Biochemist: The target is the FAD-binding domain of Arabidopsis thaliana nitrate reductase [NADH] 1, and the binder is a nanobody, numbered sequentially along its chain.

Target: REKIPVRLIEKTSISHDVRKFRFALPSEDQQLGLPVGKHVFVCANINDKLCLRAYTPTSAIDAVGHIDLVVKVYFKDVHPRFPNGGLMSQHLDSLPIGSMIDIKGPLGHIEYK

Starting nanobody: QVQLVESGGGSVQAGGSLRLSCAASGRTFSNYDFAWFRQAPGKERENVAVILAIGGETYYAESVKGRFTISRDNAKNTVYLQMNSLKPEDTAVYYCAAGDPEIGDVFNPEYAEYWGQGTQVTVSS

A model of the two together, with the target as the first chain:
């Protein structure tokens, strides 16, 4: 199961705690090949620890060159059972445009066009 | 954290096997990510293995890869850690942790939602 590097090219605030992130795939003619409703794993090393979270892309099934994620950000000191908030969602929210992350598919579902 | 209960710990000779169980209650088991952590005396708690709710995806620390297997039985609301080829370095208190996959992060102890009380594993040389 291979990681694919992607670059943040667009970040849009939908609400105070919801963001749309657009990531460029390694090639502008590349497709993810992910079936509708299937997830990707976003992979990051945050605070020197692996963090891996599933997100379902919202981009069109035939999107070329990019992948879109709509993410609710879980801030610190908002959720009683999670005083530190959500590690990955806050990490994604902190990323400047141009930042790189890795993604990988569920078992065998990411395909190169 | 009264909803996760570990069992199966004990003493074993190097090269032996143990199977830990983590019984979960009070929540919808199938929707949660689970992890095993361990903490040896004087060391930080470290992630050993993770099993995700989605797709049954698993992750293992390099020090245990090929020797330990995490699994889940949704019918019994139980997560297991099969530990084979045990080494003295595996001696630790083992903890079961759980978290909501949308908010929590079971890879990191500060972001896990629920914890068991721990079970001791001792491996003699």

How does it sit?

Structural biologist: Every structure and outcome here is a model's prediction, and real binding may differ. In CDR2, binder Leu52 and Glu57 rest on target Phe41, and Ile54 on target His39. CDR3 makes backbone hydrogen bonds to target Arg53 and spreads its side chains from target Lys49, Leu50 and Leu52 across to Tyr74, Arg81, Phe82 and Leu87.

Biochemist: What does I103L/N108D do?

Structural biologist: It makes binding far less likely, by the model, with no reliable pose. Binder Ile103 lies against target Tyr74 and Phe82, while Asn108 touches target Lys49 and hydrogen-bonds to the Leu50 backbone. Leucine changes the shape and aspartate removes a hydrogen-bond donor; either could matter.

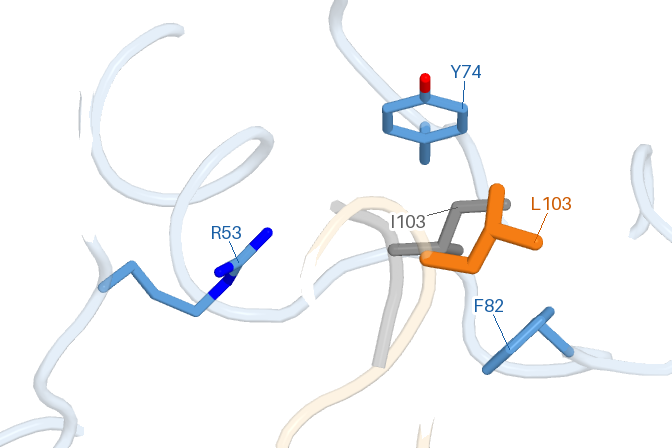
I103L laid onto the earlier pose near target Arg53, Tyr74 and Phe82, with the old side chain gray, the new one orange and target residues blue. Dashes in these pictures mark polar contacts in a single prediction; the discussion ignores those that don't recur across predictions.

Biochemist: And G104S/N108D?

Structural biologist: This design is also far less likely to bind, and the model cannot place it. Binder Gly104 hydrogen-bonds through its backbone to target Arg53, and serine might crowd that approach. N108D is common to both designs, but never appears alone.

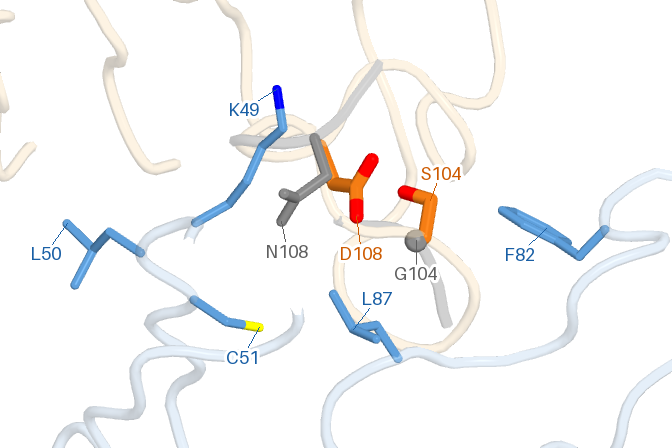
G104S/N108D laid onto the earlier pose near target Lys49, Leu50, Cys51, Phe82 and Leu87.

Biochemist: What about F107Y?

Structural biologist: The predicted chance of binding falls sharply, and the pose becomes uncertain. Binder Phe107 sits on target Leu50 and Leu52. Tyrosine adds only a hydroxyl, so this greasy patch probably lacks room or a partner for a polar tip.

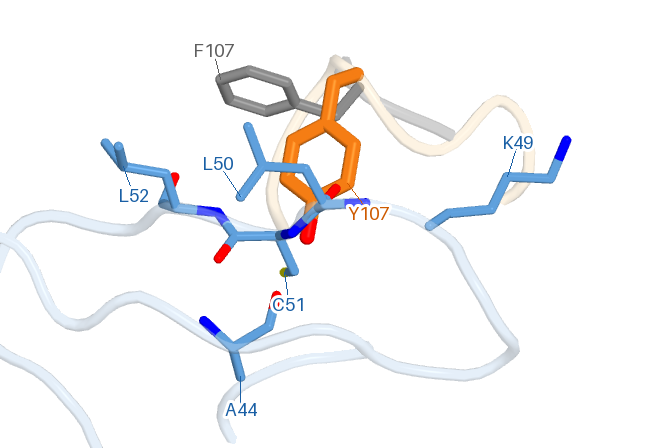
F107Y laid onto the earlier pose near target Ala44, Lys49, Leu50, Cys51 and Leu52.

Biochemist: How does I103F/D105N fare?

Structural biologist: It is more likely to bind, by the model, and becomes the current lead. Binder Phe103 keeps target Tyr74 and Phe82 and also reaches His79 and Gly85, plausibly because a broad ring suits that aromatic cluster. Binder Asp105 only grazed target Cys51 and Leu87; Asn105 settles against Cys51 and hydrogen-bonds to the Leu50 backbone, which binder Asn108 releases. Binder Glu102 also gains a salt bridge to target Arg53. The two substitutions' contributions cannot be separated.

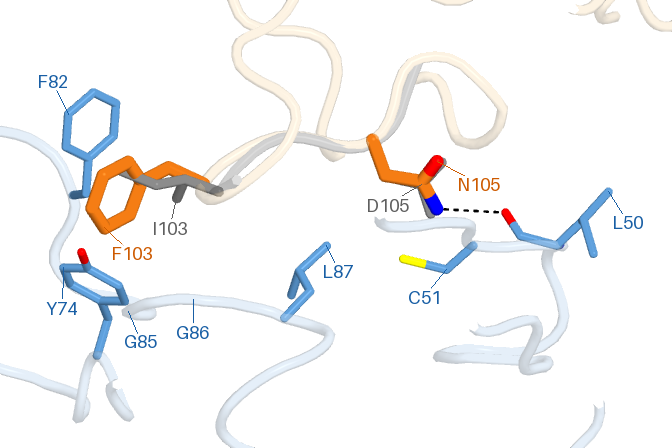
I103F/D105N, with the old binder laid onto the new pose, near target Leu50, Cys51, Tyr74, Phe82, Gly85 and Leu87.

Biochemist: What happens with Y59I/Y114T?

Structural biologist: It is about as likely to bind, by the model, so the current lead stays. Isoleucine keeps binder Tyr59's contact with target Leu52 but drops its hydrogen bond to Lys104. Threonine loses binder Tyr114's hydrogen bond to target Arg81. Both bonds appear dispensable here.

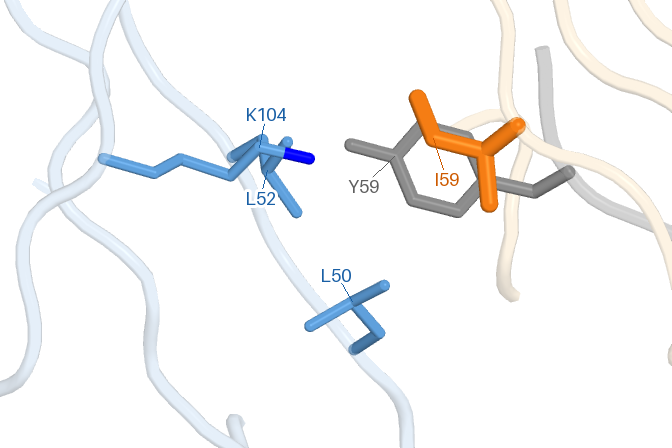
Y59I beside target Leu50, Leu52 and Lys104.

Biochemist: And L52M on the binder?

Structural biologist: The model rates it less likely to bind. Methionine keeps the leucine's contact with target Phe41 and adds target Leu52, so the contacts don't explain the decline. Holding a more flexible side chain in place may carry a cost.

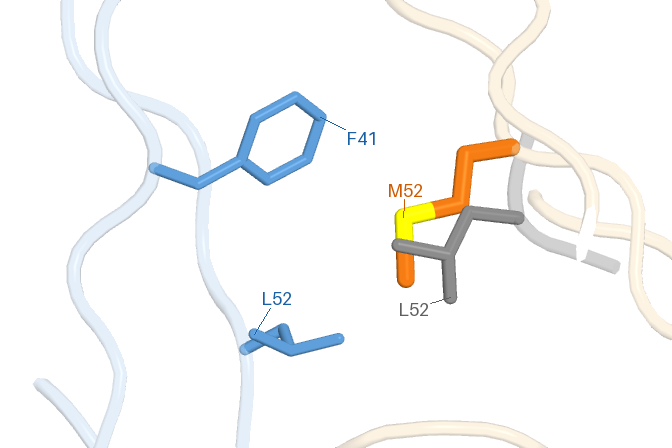
Binder L52M beside target Phe41 and Leu52.

Biochemist: What does Y59E do?

Structural biologist: Binding becomes less likely in the prediction. Glutamate still touches target Leu52 and replaces the tyrosine's hydrogen bond with salt bridges to target Lys3 and Lys104. But the pose shifts, and binder Glu102 loses its backbone bond to target Leu87 and its packing against Arg53 and Gly86. The new charge pairs may pull CDR2 over at CDR3's expense.

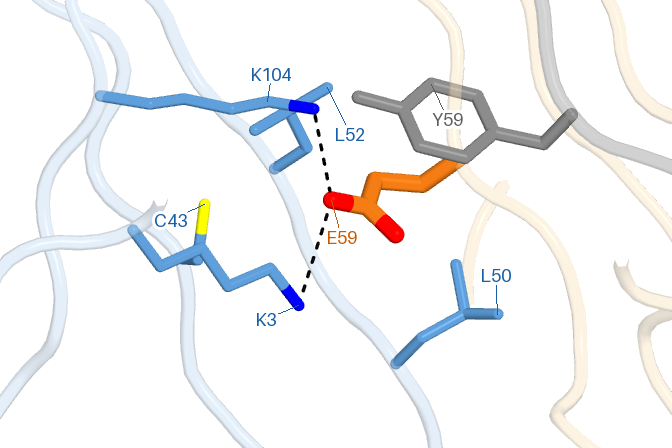
Y59E beside target Lys3, Cys43, Leu50, Leu52 and Lys104.

Biochemist: How about A112V?

Structural biologist: That design is more likely to bind, by the model, and takes over as the current lead. Neither alanine nor valine at binder position 112 touches the target consistently, so contacts offer no explanation. Valine might steady the CDR3 loop.

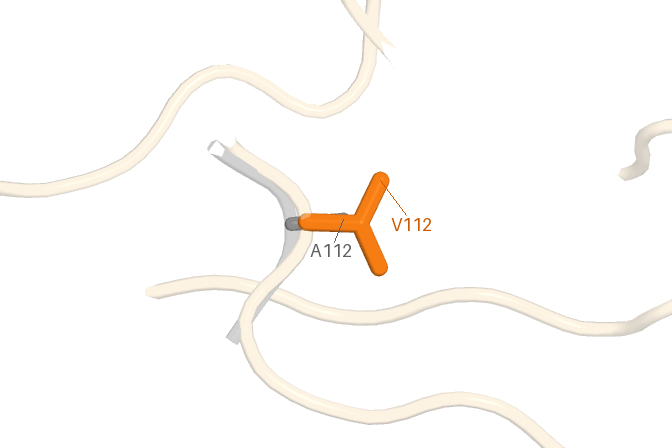
A112V, with no target residue close enough to be drawn.

Biochemist: And N105F/E113V?

Structural biologist: Far less likely to bind, says the model, which finds no dependable pose. Phenylalanine cannot make binder Asn105's side-chain hydrogen bond to the target Leu50 backbone, and is bulky beside Cys51. Valine gives up binder Glu113's salt bridge to target Arg81. Either loss could be responsible.

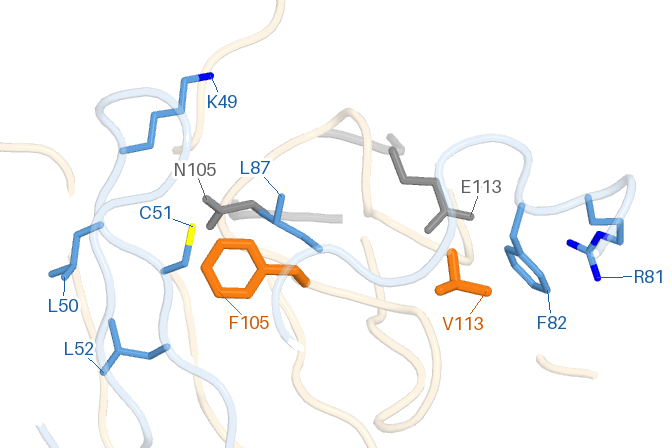
N105F/E113V near target Lys49, Leu50, Cys51, Leu52, Arg81, Phe82 and Leu87.

Biochemist: What comes of P101Y/Y111W?

Structural biologist: The modelled likelihood of binding drops steeply. Binder Pro101 only brushed target Arg53, whereas Tyr101 makes a backbone hydrogen bond to it. Tryptophan keeps binder Tyr111's contact with target Leu87 but trades the hydrogen bond to Asn47 for contact with Asn84. Binder Glu102 swaps its salt bridge to Arg53 for a backbone bond, suggesting that the larger residues rearrange the loop.

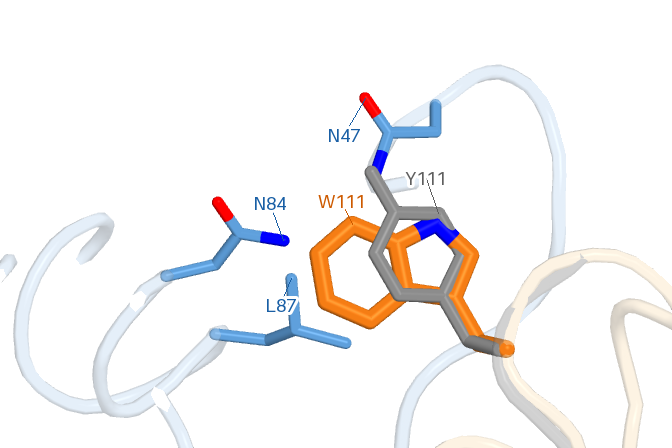
Y111W beside target Asn47, Asn84 and Leu87.

Biochemist: What about G55K/Y59F?

Structural biologist: By the model, it is much less likely to bind, and its placement is unresolved. Phenylalanine removes binder Tyr59's hydrogen bond to target Lys104, but the Ile59 design tolerated that loss. Suspicion therefore leans toward lysine at binder position 55, where glycine skims target Leu107 and may allow a tight turn.

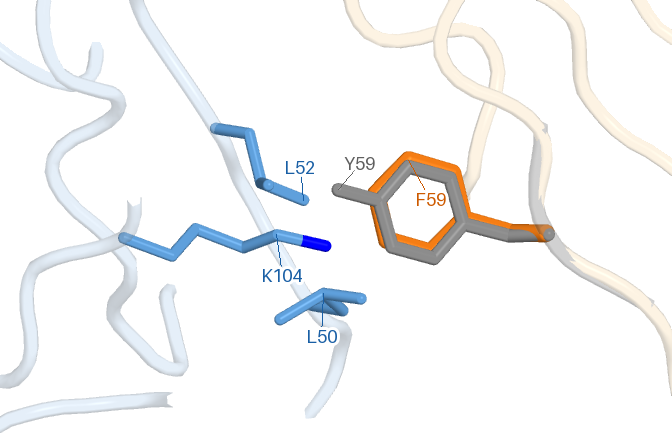
Y59F laid onto the earlier pose near target Leu50, Leu52 and Lys104.

Biochemist: And E102L/N108L?

Structural biologist: This pair leaves binding far less likely, with no credible pose from the model. Binder Glu102 forms a salt bridge with target Arg53, a hydrogen bond to Ser89 and a backbone bond with Leu87. Leucine can supply neither of the first two. Binder Asn108 also turns hydrophobic beside target Lys49, so the cause may be shared.

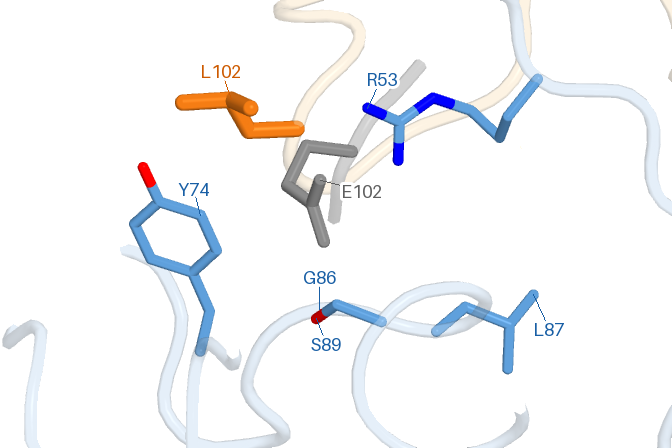
E102L beside target Arg53, Tyr74, Gly86, Leu87 and Ser89.

Biochemist: How does T58W/N108L do?

Structural biologist: Again the model finds binding far less likely and settles on no pose. Binder Thr58 has no lasting target contact, though tryptophan could disturb CDR2. The recurrence of N108L hints that a polar residue suits target Lys49 better, without proving it.

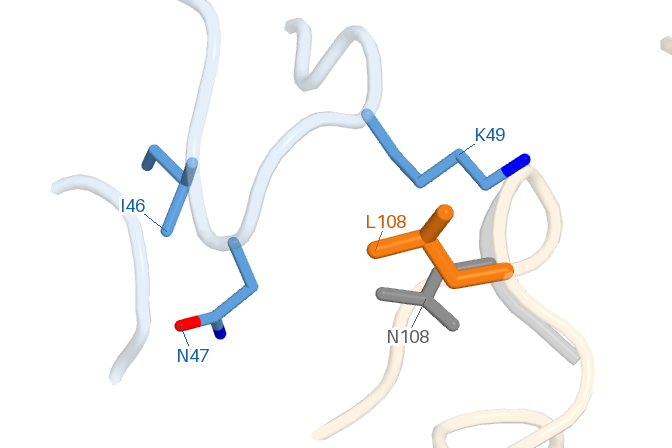
N108L laid onto the earlier pose near target Ile46, Asn47 and Lys49.

Biochemist: What about Y111L?

Structural biologist: It is far less likely to bind, by the model, and has no trustworthy pose. Binder Tyr111 lies against target Leu87 and Asn47 and hydrogen-bonds to the latter. Leucine lacks both ring and hydroxyl, and one or both are probably needed.

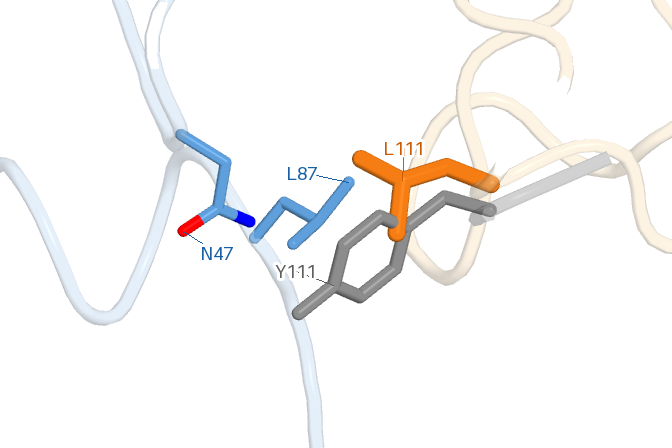
Y111L beside target Asn47 and Leu87.

Biochemist: And F103H/F107I?

Structural biologist: Predicted binding becomes much less likely, and the pose is left in doubt. Histidine is smaller and more polar than binder Phe103, which rests on target Tyr74, Phe82, Gly85 and Gly86. Isoleucine replaces binder Phe107's flat face on target Leu50 and Leu52. Both hydrophobic contacts may suffer.

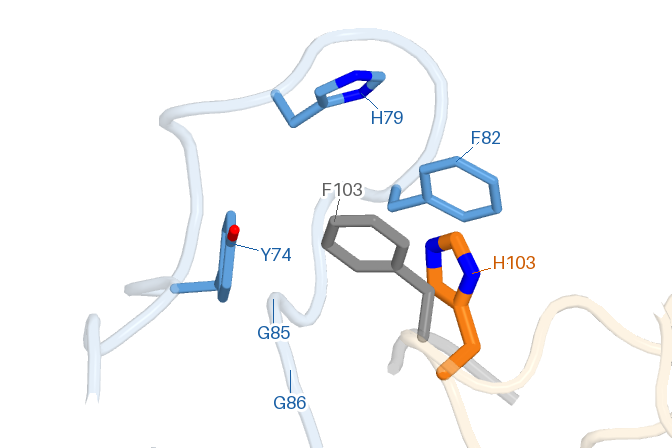
F103H laid onto the earlier pose near target Tyr74, His79, Phe82, Gly85 and Gly86.

Biochemist: What does I54V/G99A do?

Structural biologist: The model finds it more likely to bind, making it the current lead. Binder Val54 keeps isoleucine's contacts with target His39 and Ala54 and adds Phe41, perhaps because the shorter side chain seats more closely. Binder position 99 makes no steady contact before or after, though alanine could stiffen the base of CDR3. Either substitution might account for the gain.

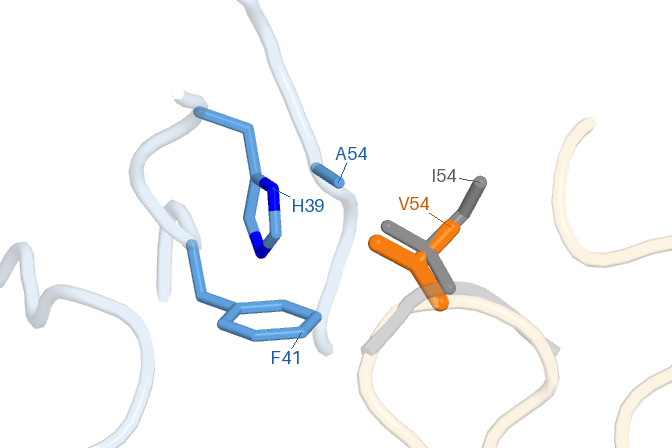
I54V beside target His39, Phe41 and Ala54.

Biochemist: How about F107K/Y114F?

Structural biologist: Binding is far less likely, by the model, and no clear pose emerges. Lysine brings a charge to where binder Phe107 covered target Leu50 and Leu52. That is the likelier cause, since binder Tyr114's hydrogen bond to target Arg81 was lost in the Thr114 design with little effect.

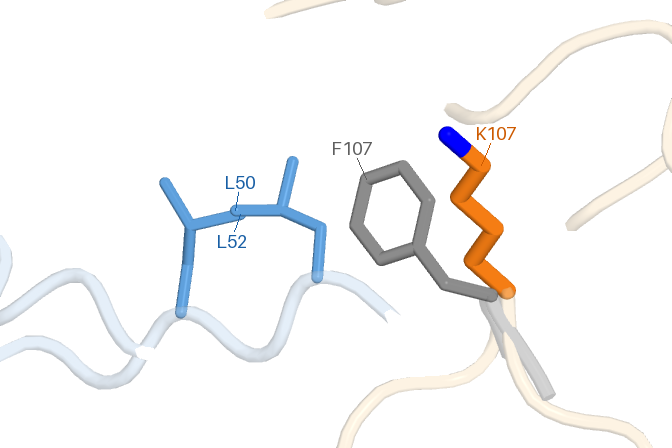
F107K laid onto the earlier pose near target Leu50 and Leu52.

Biochemist: And V54Q/F103L?

Structural biologist: It comes out far less likely to bind, with the model unsure where it sits. Glutamine is longer and more polar than binder Val54, which fits against target His39, Phe41 and Ala54. Leucine removes binder Phe103's ring from target Tyr74, His79 and Phe82. Either could spoil the fit.

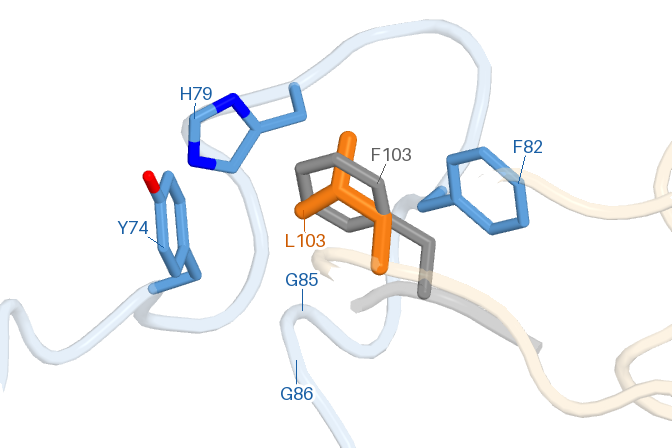
F103L beside target Tyr74, His79, Phe82, Gly85 and Gly86.

Biochemist: Which design is best overall?

Structural biologist: The one carrying I54V/G99A/I103F/D105N/A112V. By the model, it is far more likely to bind than the starting design, and its interface is predicted with confidence.

Final nanobody: QVQLVESGGGSVQAGGSLRLSCAASGRTFSNYDFAWFRQAPGKERENVAVILAVGGETYYAESVKGRFTISRDNAKNTVYLQMNSLKPEDTAVYYCAAADPEFGNVFNPEYVEYWGQGTQVTVSS

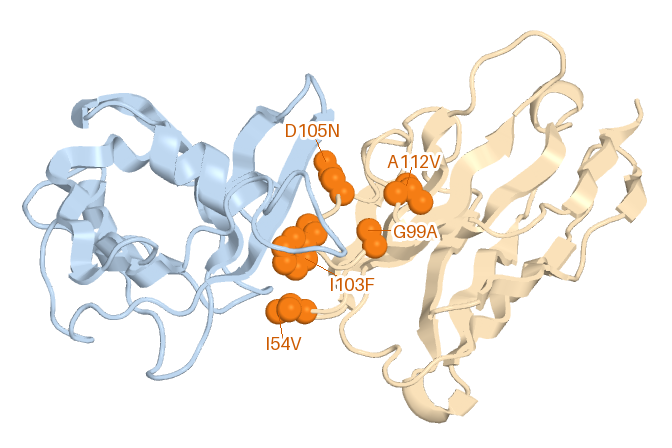
The whole final complex, with the target pale blue, the binder pale orange and side chains that differ from the start as orange spheres.

Biochemist: So what does this target want from a binder?

Structural biologist: The predictions favor a CDR3 that combines aromatic packing with well-placed polar groups. On the binder, that means Phe103 in the target's Tyr74, His79 and Phe82 cluster, Phe107 on target Leu50 and Leu52, and Tyr111 between target Asn47 and Leu87. Binder Glu102 and Glu113 pair with target Arg53 and Arg81, Asn105 bonds to the target Leu50 backbone, and Asn108 lies by target Lys49. In CDR2, compact hydrophobic Leu52 and Val54 suit the surface around target Phe41. Binder Val112 is favored without steady contact, while the hydrogen bonds from Tyr59 and Tyr114 seem optional.

The clearest things to avoid on the binder are a hydroxyl at 107, leucine at 111, methionine at 52 and glutamate at 59. Enlarging Gly55 or Gly104, or stripping the polar groups from 102, 105, 108 or 113, also looks unfavorable, though that evidence comes only from paired substitutions.